The target is the SMC-Scp complex subunit ScpB, from a candidate-phylum bacterium.

Target sequence: MEVSIKDSTSRKRIIEAILFASPSPVSIERLKKISDMRKKEVETCLEKLSKEYEERAFTIIKVNNKFQLVTKPEYEKFVERVRGKRVIKLSPQALETLAIILKEGPITRAKIEELRGVDSSHTLSVLLEWRLIRVKGKDRMAYLYEVTPYFYEYFKIEKS

Starting minibinder: MEYSPHYLYMVLYNMAEEGILDPDDEAEKALVRKLAEAYSGRVVRLSDDDIDALIRILRRFRR

In silico complex, binder last:
Amino acid sequence: MEVSIKDSTSRKRIIEAILFASPSPVSIERLKKISDMRKKEVETCLEKLSKEYEERAFTIIKVNNKFQLVTKPEYEKFVERVRGKRVIKLSPQALETLAIILKEGPITRAKIEELRGVDSSHTLSVLLEWRLIRVKGKDRMAYLYEVTPYFYEYFKIEKS
Amino acid sequence: MEYSPHYLYMVLYNMAEEGILDPDDEAEKALVRKLAEAYSGRVVRLSDDDIDALIRILRRFRR
């Protein structure tokens, strides 16, 4: 007894769409109810999808008898960059200030402004907010800025 | 305009691929190669010359 290829493909894509749209793991009973399929059909779809995903960056996992579409573990460090905290976005001016601090730090704001030729109060504030730089200490009455350990982890950079 | 670090790596790599960077500037070429490695997930070491090249490139975006 054969099910049409189109019907079988449609069932698989229905299960895929449900998993993709679901914010949390989905039980077999929930999949059956939403898709109007029998348990065996749902299980077959899940197996076929898992096989198709062998070449993809994501797969289906089973947790506590529920199923969820997730990224594969070998991509975890990239996924953490996206999902963990807000993605750091810096203007070219903030990146320039950061590069100067990387090269010349610990360094004062006055010296940064001398090297940049422009006010650096805003760029410093942004870099502090993202915790890419920190106050190392004072040179007399002026704060000294340096890059943080987080900077090196985030950018994958070591200074020679 | 704002850049994520990964977007910056992609922009600089594409500029090098398109021949927009100075082909005679050894420091810019070295920097682009290192940033491509960092984009792939490897930790890279930047020299003072690399950082100076980065600053020069970033100033081209300043307007």
């Amino acid at each position: 007894m054969e099910v049409s290829i189109k019907d079988s493909t449609s069932r698989k894509r229905i299960i895929e769409a449900i998993l993709f749209a679901s914010p949390s793991p989905v039980s077999i009973e929930r999949l059956k109810k939403i898709s109007d399929m029998r348990k065996k059909e749902v299980e077959t779809c899940l197996e076929k999808l898992s096989k198709e995903y062998e070449e993809r960056a994501f797969t289906i996992i089973k947790v506590n008898n529920k199923f969820q579409l997730v990224t594969k573990p070998e991509y975890e460090k990239f996924v953490e960059r996206v999902r963990g905290k807000r993605v750091i976005k810096l203007s070219p001016q903030a990146l320039e200030t950061l590069a100067i601090i990387l090269k010349e730090g610990p360094i004062t704001r006055a010296k940064i402004e001398e090297l940049r030729g422009v006010d650096s109060s805003h760029t410093l504030s942004v870099l502090l907010e993202w915790r890419l730089i920190r106050v190392k200490g004072k040179d007399r009455m002026a704060y000294l800025y340096e890059v943080t350990p987080y900077f090196y982890e985030y950018f994958k950079i070591e200074k020679s | 305009m704002e850049y994520s670090p990964h977007y910056l790596y992609m922009v600089l790599y594409n500029m090098a691929e398109e021949g927009i960077l100075d082909p005679d500037d050894e420091a810019e070429k070295a920097l682009v190669r290192k940033l491509a490695e960092a984009y792939s997930g490897r930790v890279v070491r930047l020299s003072d010359d690399d950082i100076d090249a980065l600053i020069r490139i970033l100033r081209r975006f300043r307007r």

Nothing here has been measured in a lab: every structure and every effect is a computational prediction.

## Candidate 1: V44S

Binder V44 lies in a strand, making backbone hydrogen bonds with target K156 and E158. With serine, predicted binding is about unchanged, so the starting design remains the baseline. S44 keeps both bonds, which probably depend little on the side chain.

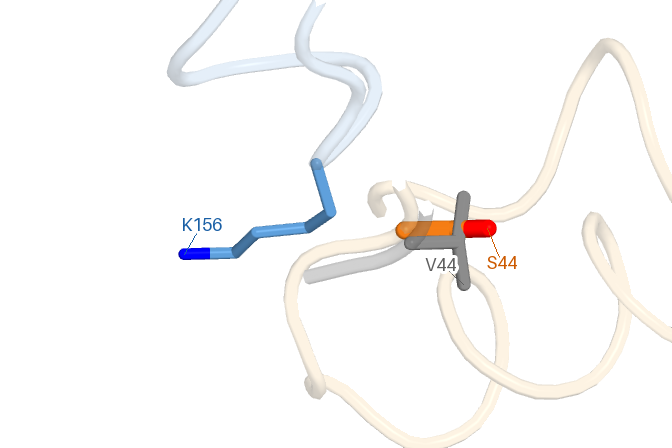
V44S near target K156, with the old side chain gray, the new one orange and target residues blue, as in all close-ups. Each close-up shows one of several predicted models, with close polar atoms joined by dashes; the text counts only contacts that most of the models share.

## Candidate 2: P23D

Binder P23 is a loop residue with no lasting target contact. The swap is computed to be neutral and is left behind. Although the pose shifts, the aspartate finds no partner either.

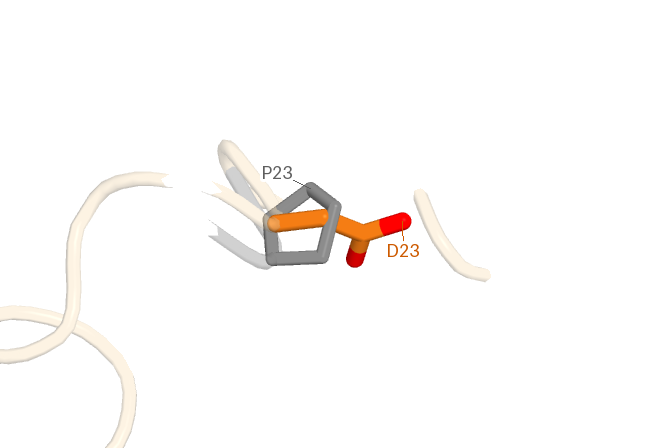
P23D, with no target residue near enough to draw.

## Candidate 3: S4V

S4, in the binder's N-terminal loop, only grazes target V87, I88 and K89. This candidate is predicted to bind much more tightly and becomes the baseline.

V4 itself makes no persistent contact, but the pose changes. Binder Y3 loses its backbone bond to target L90, while binder H6 gains hydrogen bonds to the backbone of target F155 and K156, and binder Y7 settles against F155. The benefit looks indirect: valine's branched side chain may favor a loop shape that presents its neighbors better.

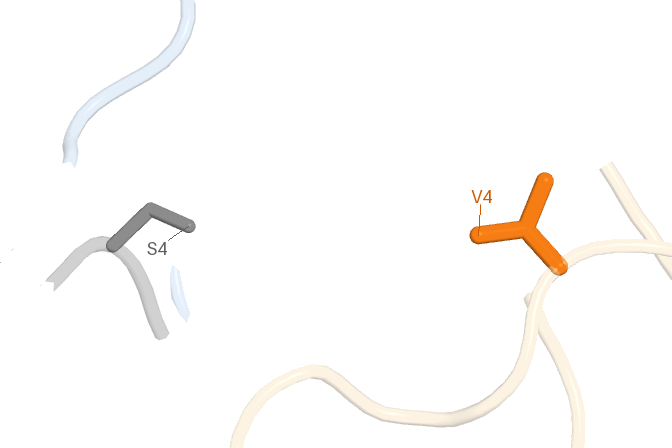
S4V, with no target residue within drawing range.

## Candidate 4: H6Q/V43M

Both binder residues sit in loops: H6 makes those new hydrogen bonds, and V43 rests on target K156, I157 and E158. The pair is computed to be unfavorable and is dropped.

M43 keeps the same partners, but Q6 loses steady contact. In the shifted pose, binder L46 also loses its backbone bonds to target E158 and S160. Those losses could explain the result, though neither swap can be blamed alone.

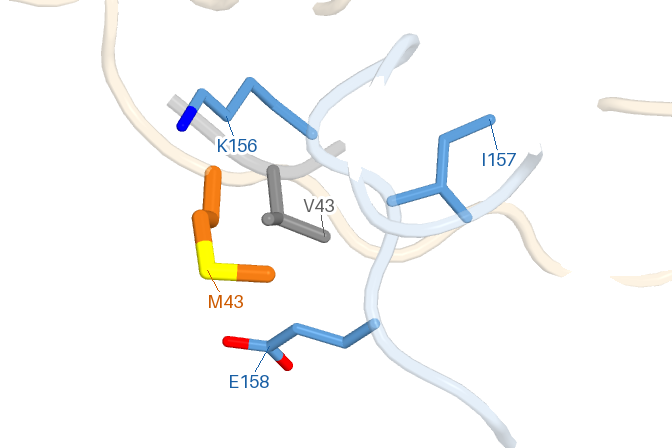
V43M beside target K156, I157 and E158.

## Candidate 5: Y7F

Y7, in the binder's first helix, leans on target F155. Without its hydroxyl, the design is predicted to bind more weakly, so tyrosine stays. F7 actually touches more of the target (L95, F155 and I157), but the pose moves and binder H6 loses its hydrogen bonds. The extra nonpolar contact apparently fails to compensate.

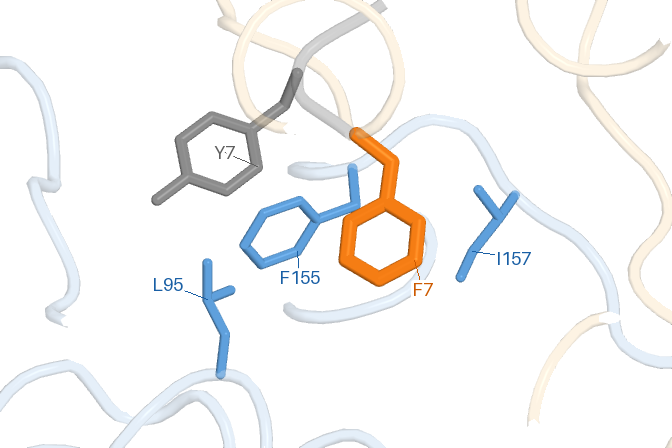
Y7F among target L95, F155 and I157.

## Candidate 6: R42I/F61L

Binder R42, in a loop, brushes target K156, and F61, in the third helix, lies against target P92. Together the swaps are computed to be unfavorable, and neither is kept. The new residues have the same partners, yet the binder shifts, again costing H6 its hydrogen bonds. Which swap causes this is unclear.

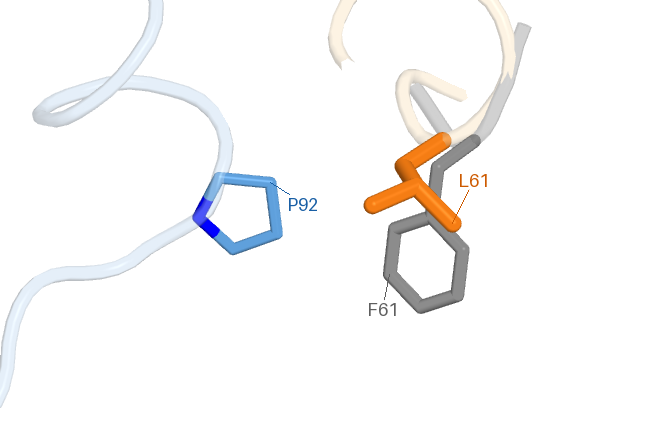
F61L next to target P92.

## Candidate 7: F61Y

Here binder F61, the ring on target P92, changes alone. The result is predicted to bind more tightly and takes over as the baseline.

Y61 still covers P92, as aromatic rings often do with proline. The pose adjusts, bringing binder M10 against target P73 and E76, and binder Y13 against P73. The gain may come from these first-helix contacts, since the added hydroxyl has no evident partner.

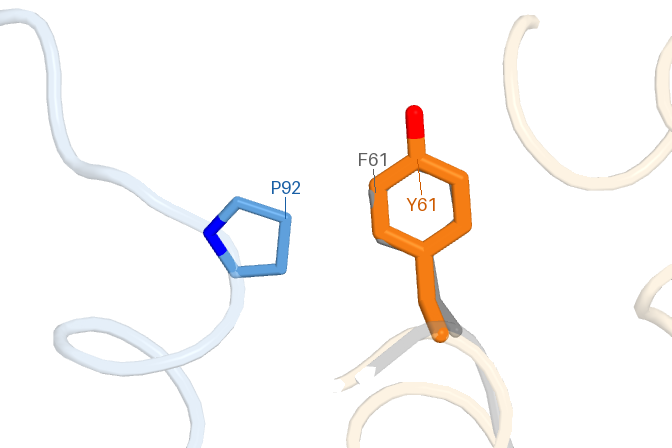
F61Y against target P92.

## Candidate 8: Y7F

In the current baseline, binder Y7 touches target F155 and hydrogen-bonds to the backbone of target I88 and L90. Phenylalanine is computed to be strongly unfavorable and is discarded.

F7 contacts all three residues but cannot make those bonds, and the shifted pose pulls binder M10 and Y13 off target P73. Two losses with this swap suggest that the hydroxyl helps position the helix.

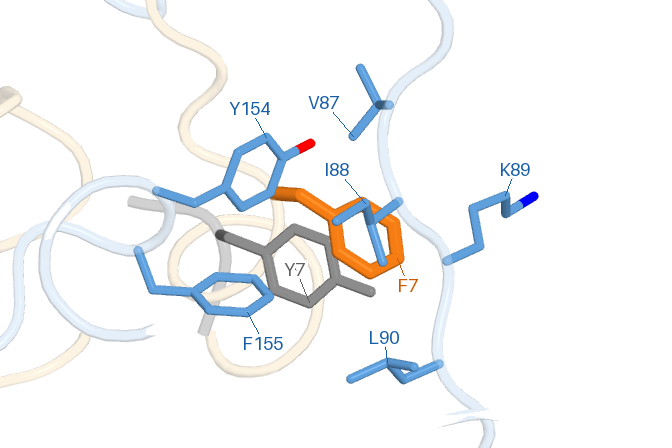
Y7F with target V87, I88, K89, L90, Y154 and F155.

## Candidate 9: S40T

Binder S40 sits in a loop without consistent target contact. With threonine, the design is predicted to bind far more weakly, and the baseline stands. No reliable pose emerges, so contacts cannot explain the loss. The branched side chain might strain the loop leading into the strand.

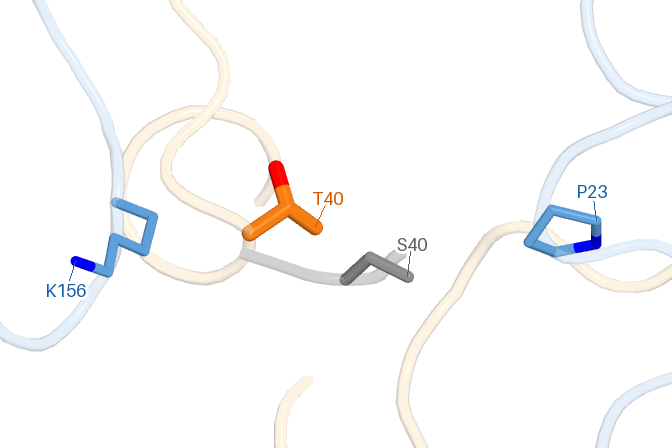
S40T laid onto the baseline's pose, near target P23 and K156.

## Candidate 10: Y39F

Binder loop residue Y39 touches target S24, P25 and Q68. Predicted binding hardly changes, and the swap is not adopted. F39 meets target V63 instead, suggesting that this ring has more than one acceptable resting place.

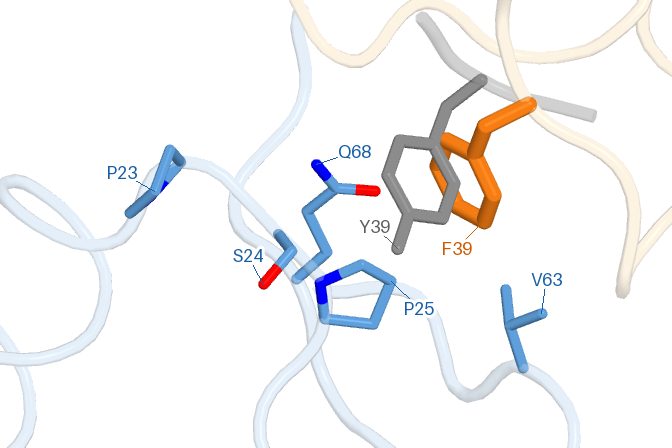
Y39F with target P23, S24, P25, V63 and Q68.

## Candidate 11: P5V

P5, in the binder's N-terminal loop, just reaches target T71. Valine is computed to make little difference, so proline stays. V5 only skims target Q68, apparently trading one marginal contact for another.

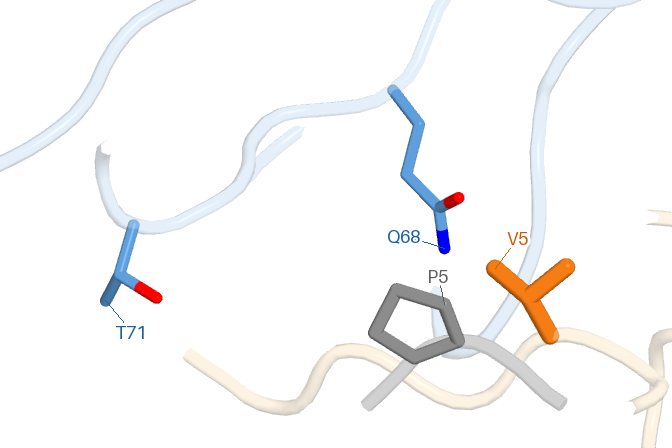
P5V near target Q68 and T71.

## Candidate 12: L58E

L58, on the binder's third helix, nestles against target P92, L95 and E96. Glutamate is predicted to bind much more weakly and is rejected. The pose is too uncertain to read, but a likely cause is placing a negative charge against nonpolar residues and beside the already negative E96.

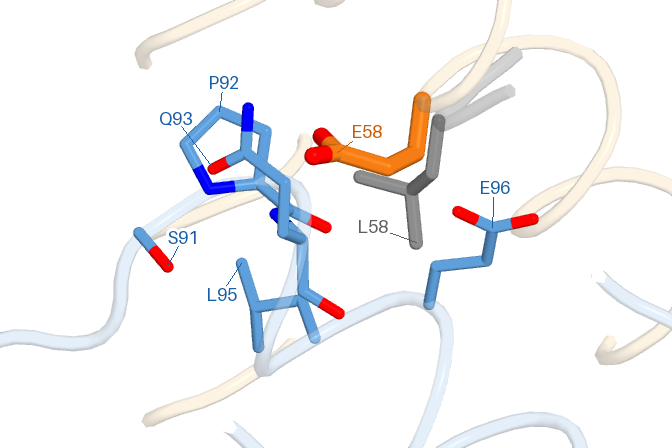
L58E laid onto the baseline's pose, with target S91, P92, Q93, L95 and E96.

## Candidate 13: H6V

Binder H6 now hydrogen-bonds to the backbone of target F155 and touches target I157. The swap is computed to be highly unfavorable, and histidine stays. V6 holds no steady contact, and binder Y7 loses its bond to target I88. Position 6 seems to need a polar group, placed more suitably than candidate 4's glutamine.

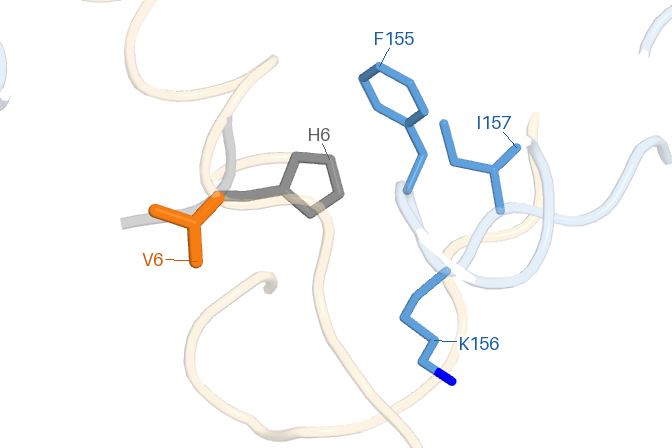
H6V beside target F155, K156 and I157.

## Candidate 14: R63S

The binder's last residue, R63, makes glancing contact with target Q93. Serine is computed to be neutral and is not carried forward. That contact disappears, so it probably contributes little.

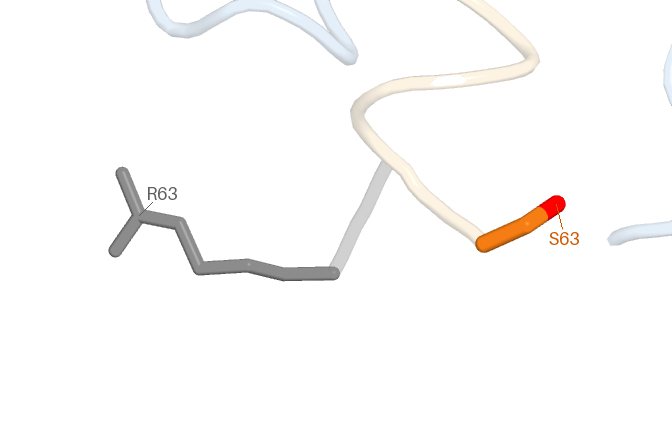
R63S, with no target residue close enough to show.

## Candidate 15: Y9D

Y9, in the binder's first helix, lightly touches target P73. This design is predicted to bind more weakly and is set aside. D9 has no lasting contact, and the pose shifts, taking binder M10 and Y13 off P73. Aspartate is a poor helix former and may unsettle this face.

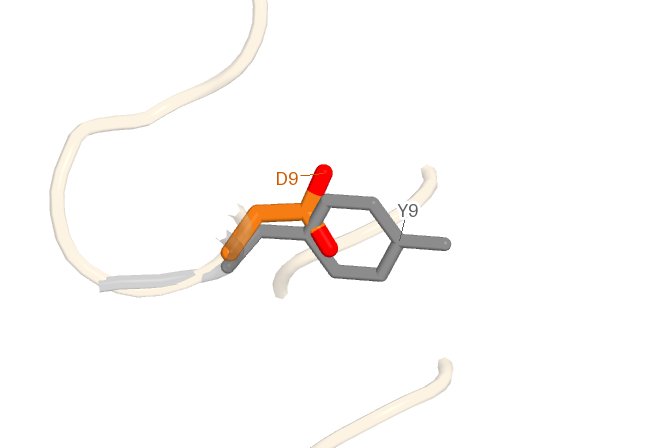
Y9D, with no target residue in drawing range.

## Candidate 16: Y39R

Binder Y39, on target S24, P25 and Q68, now becomes arginine. Binding is predicted to be about the same, leaving the baseline in place. R39 keeps no regular contact, so even the ring appears dispensable.

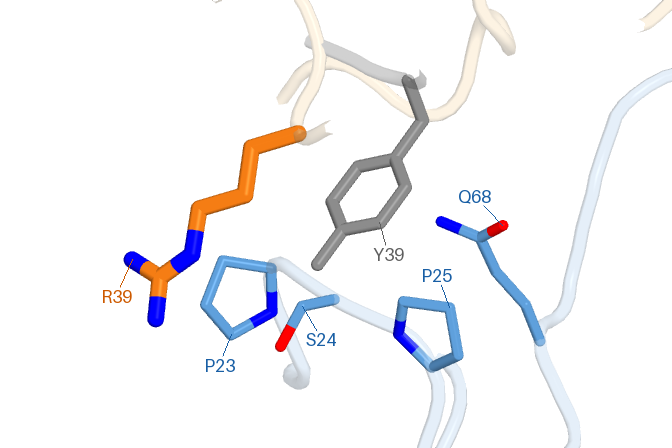
Y39R near target P23, S24, P25 and Q68.

## Candidate 17: H6N/L58A

Binder H6 bonds to the backbone of target F155 and touches I157, while binder L58 meets target P92, L95 and E96. The combination is computed to be favorable and becomes the baseline.

N6 preserves the F155 bond, as asparagine can stand in for histidine's polar nitrogen. A58 stays on L95 and E96, uncharged unlike the earlier glutamate. Binder M15 gains contact with target L95, perhaps using the vacated room. Binder Y7 gives up its bonds to target I88 and L90, and now hydrogen-bonds to E80 and touches Y154. Neither swap is tested alone, so the credit cannot be divided.

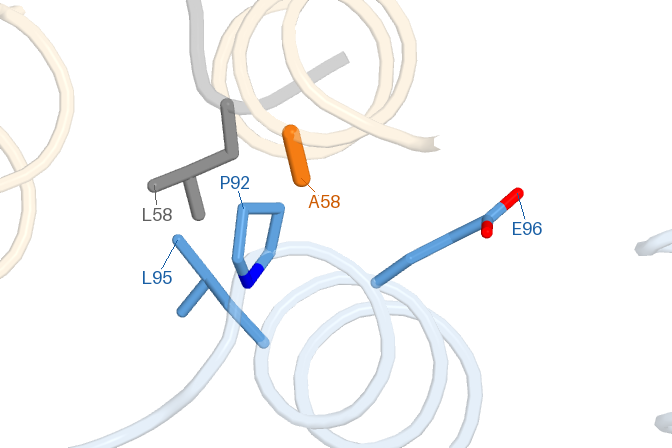
L58A with target P92, L95 and E96.

## Candidate 18: L46Y

In the binder's strand, L46 rests on target I157 and makes backbone bonds with E158 and S160. Tyrosine is predicted to bind far more weakly and is not kept.

Y46 retains those bonds and adds contacts, including target L102 and Y152. Elsewhere, binder Y3, P5 and M15 lose their contacts with target Q68, P73 and L95, respectively. The ring may be too bulky to fit without disturbing the rest of the interface.

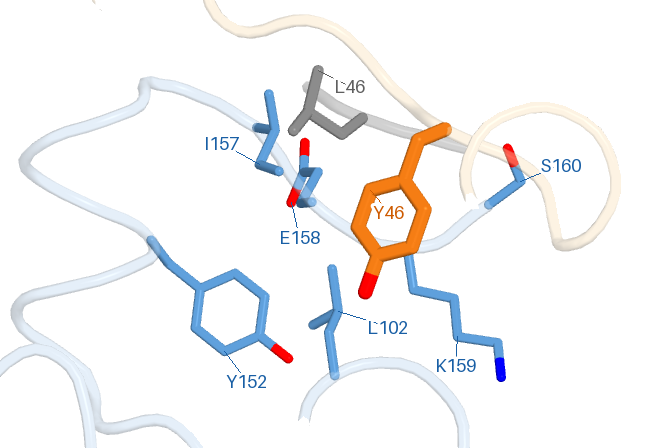
Y46, from L46Y, among target L102, Y152, I157, E158, K159 and S160.

## What the predictions favor

The best design is candidate 17, carrying S4V/H6N/L58A/F61Y. It is predicted to bind much more tightly than the start, with a confidently modelled interface.

Final sequence: MEYVPNYLYMVLYNMAEEGILDPDDEAEKALVRKLAEAYSGRVVRLSDDDIDALIRIARRYRR

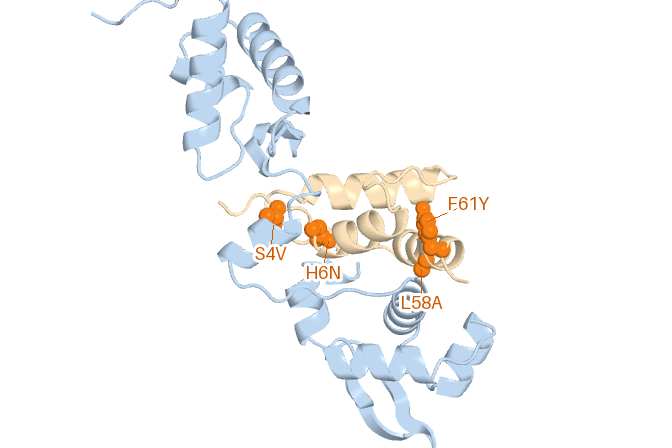
The final complex, with the target pale blue, the binder pale orange and the changed side chains as orange spheres.

At the binder's N-terminal end, the predictions favor valine over serine at 4, asparagine or histidine at 6 to bond with target F155's backbone, and tyrosine at 7. Binder Y3 hydrogen-bonds to target S22–S24 and T71, while Y9, M10 and Y13 gather on target P73.

Binder residues 44–46 pair with target K156–S160 through their backbone. Position 44 tolerates serine, whereas 46 prefers leucine to tyrosine.

The third helix sets nonpolar I51, L54, I55 and A58 along the target's L95–K103 stretch, with tyrosine favored at 61 over target P92. Binder D52 forms a salt bridge with target K103, as do R59 and R62 with target E96, though these positions are untested.

Binder positions 5, 23, 39 and 63 tolerate the swaps tried. The predictions argue against valine at 6, phenylalanine at 7, aspartate at 9, threonine at 40, a bulky ring at 46 and negative charge at 58.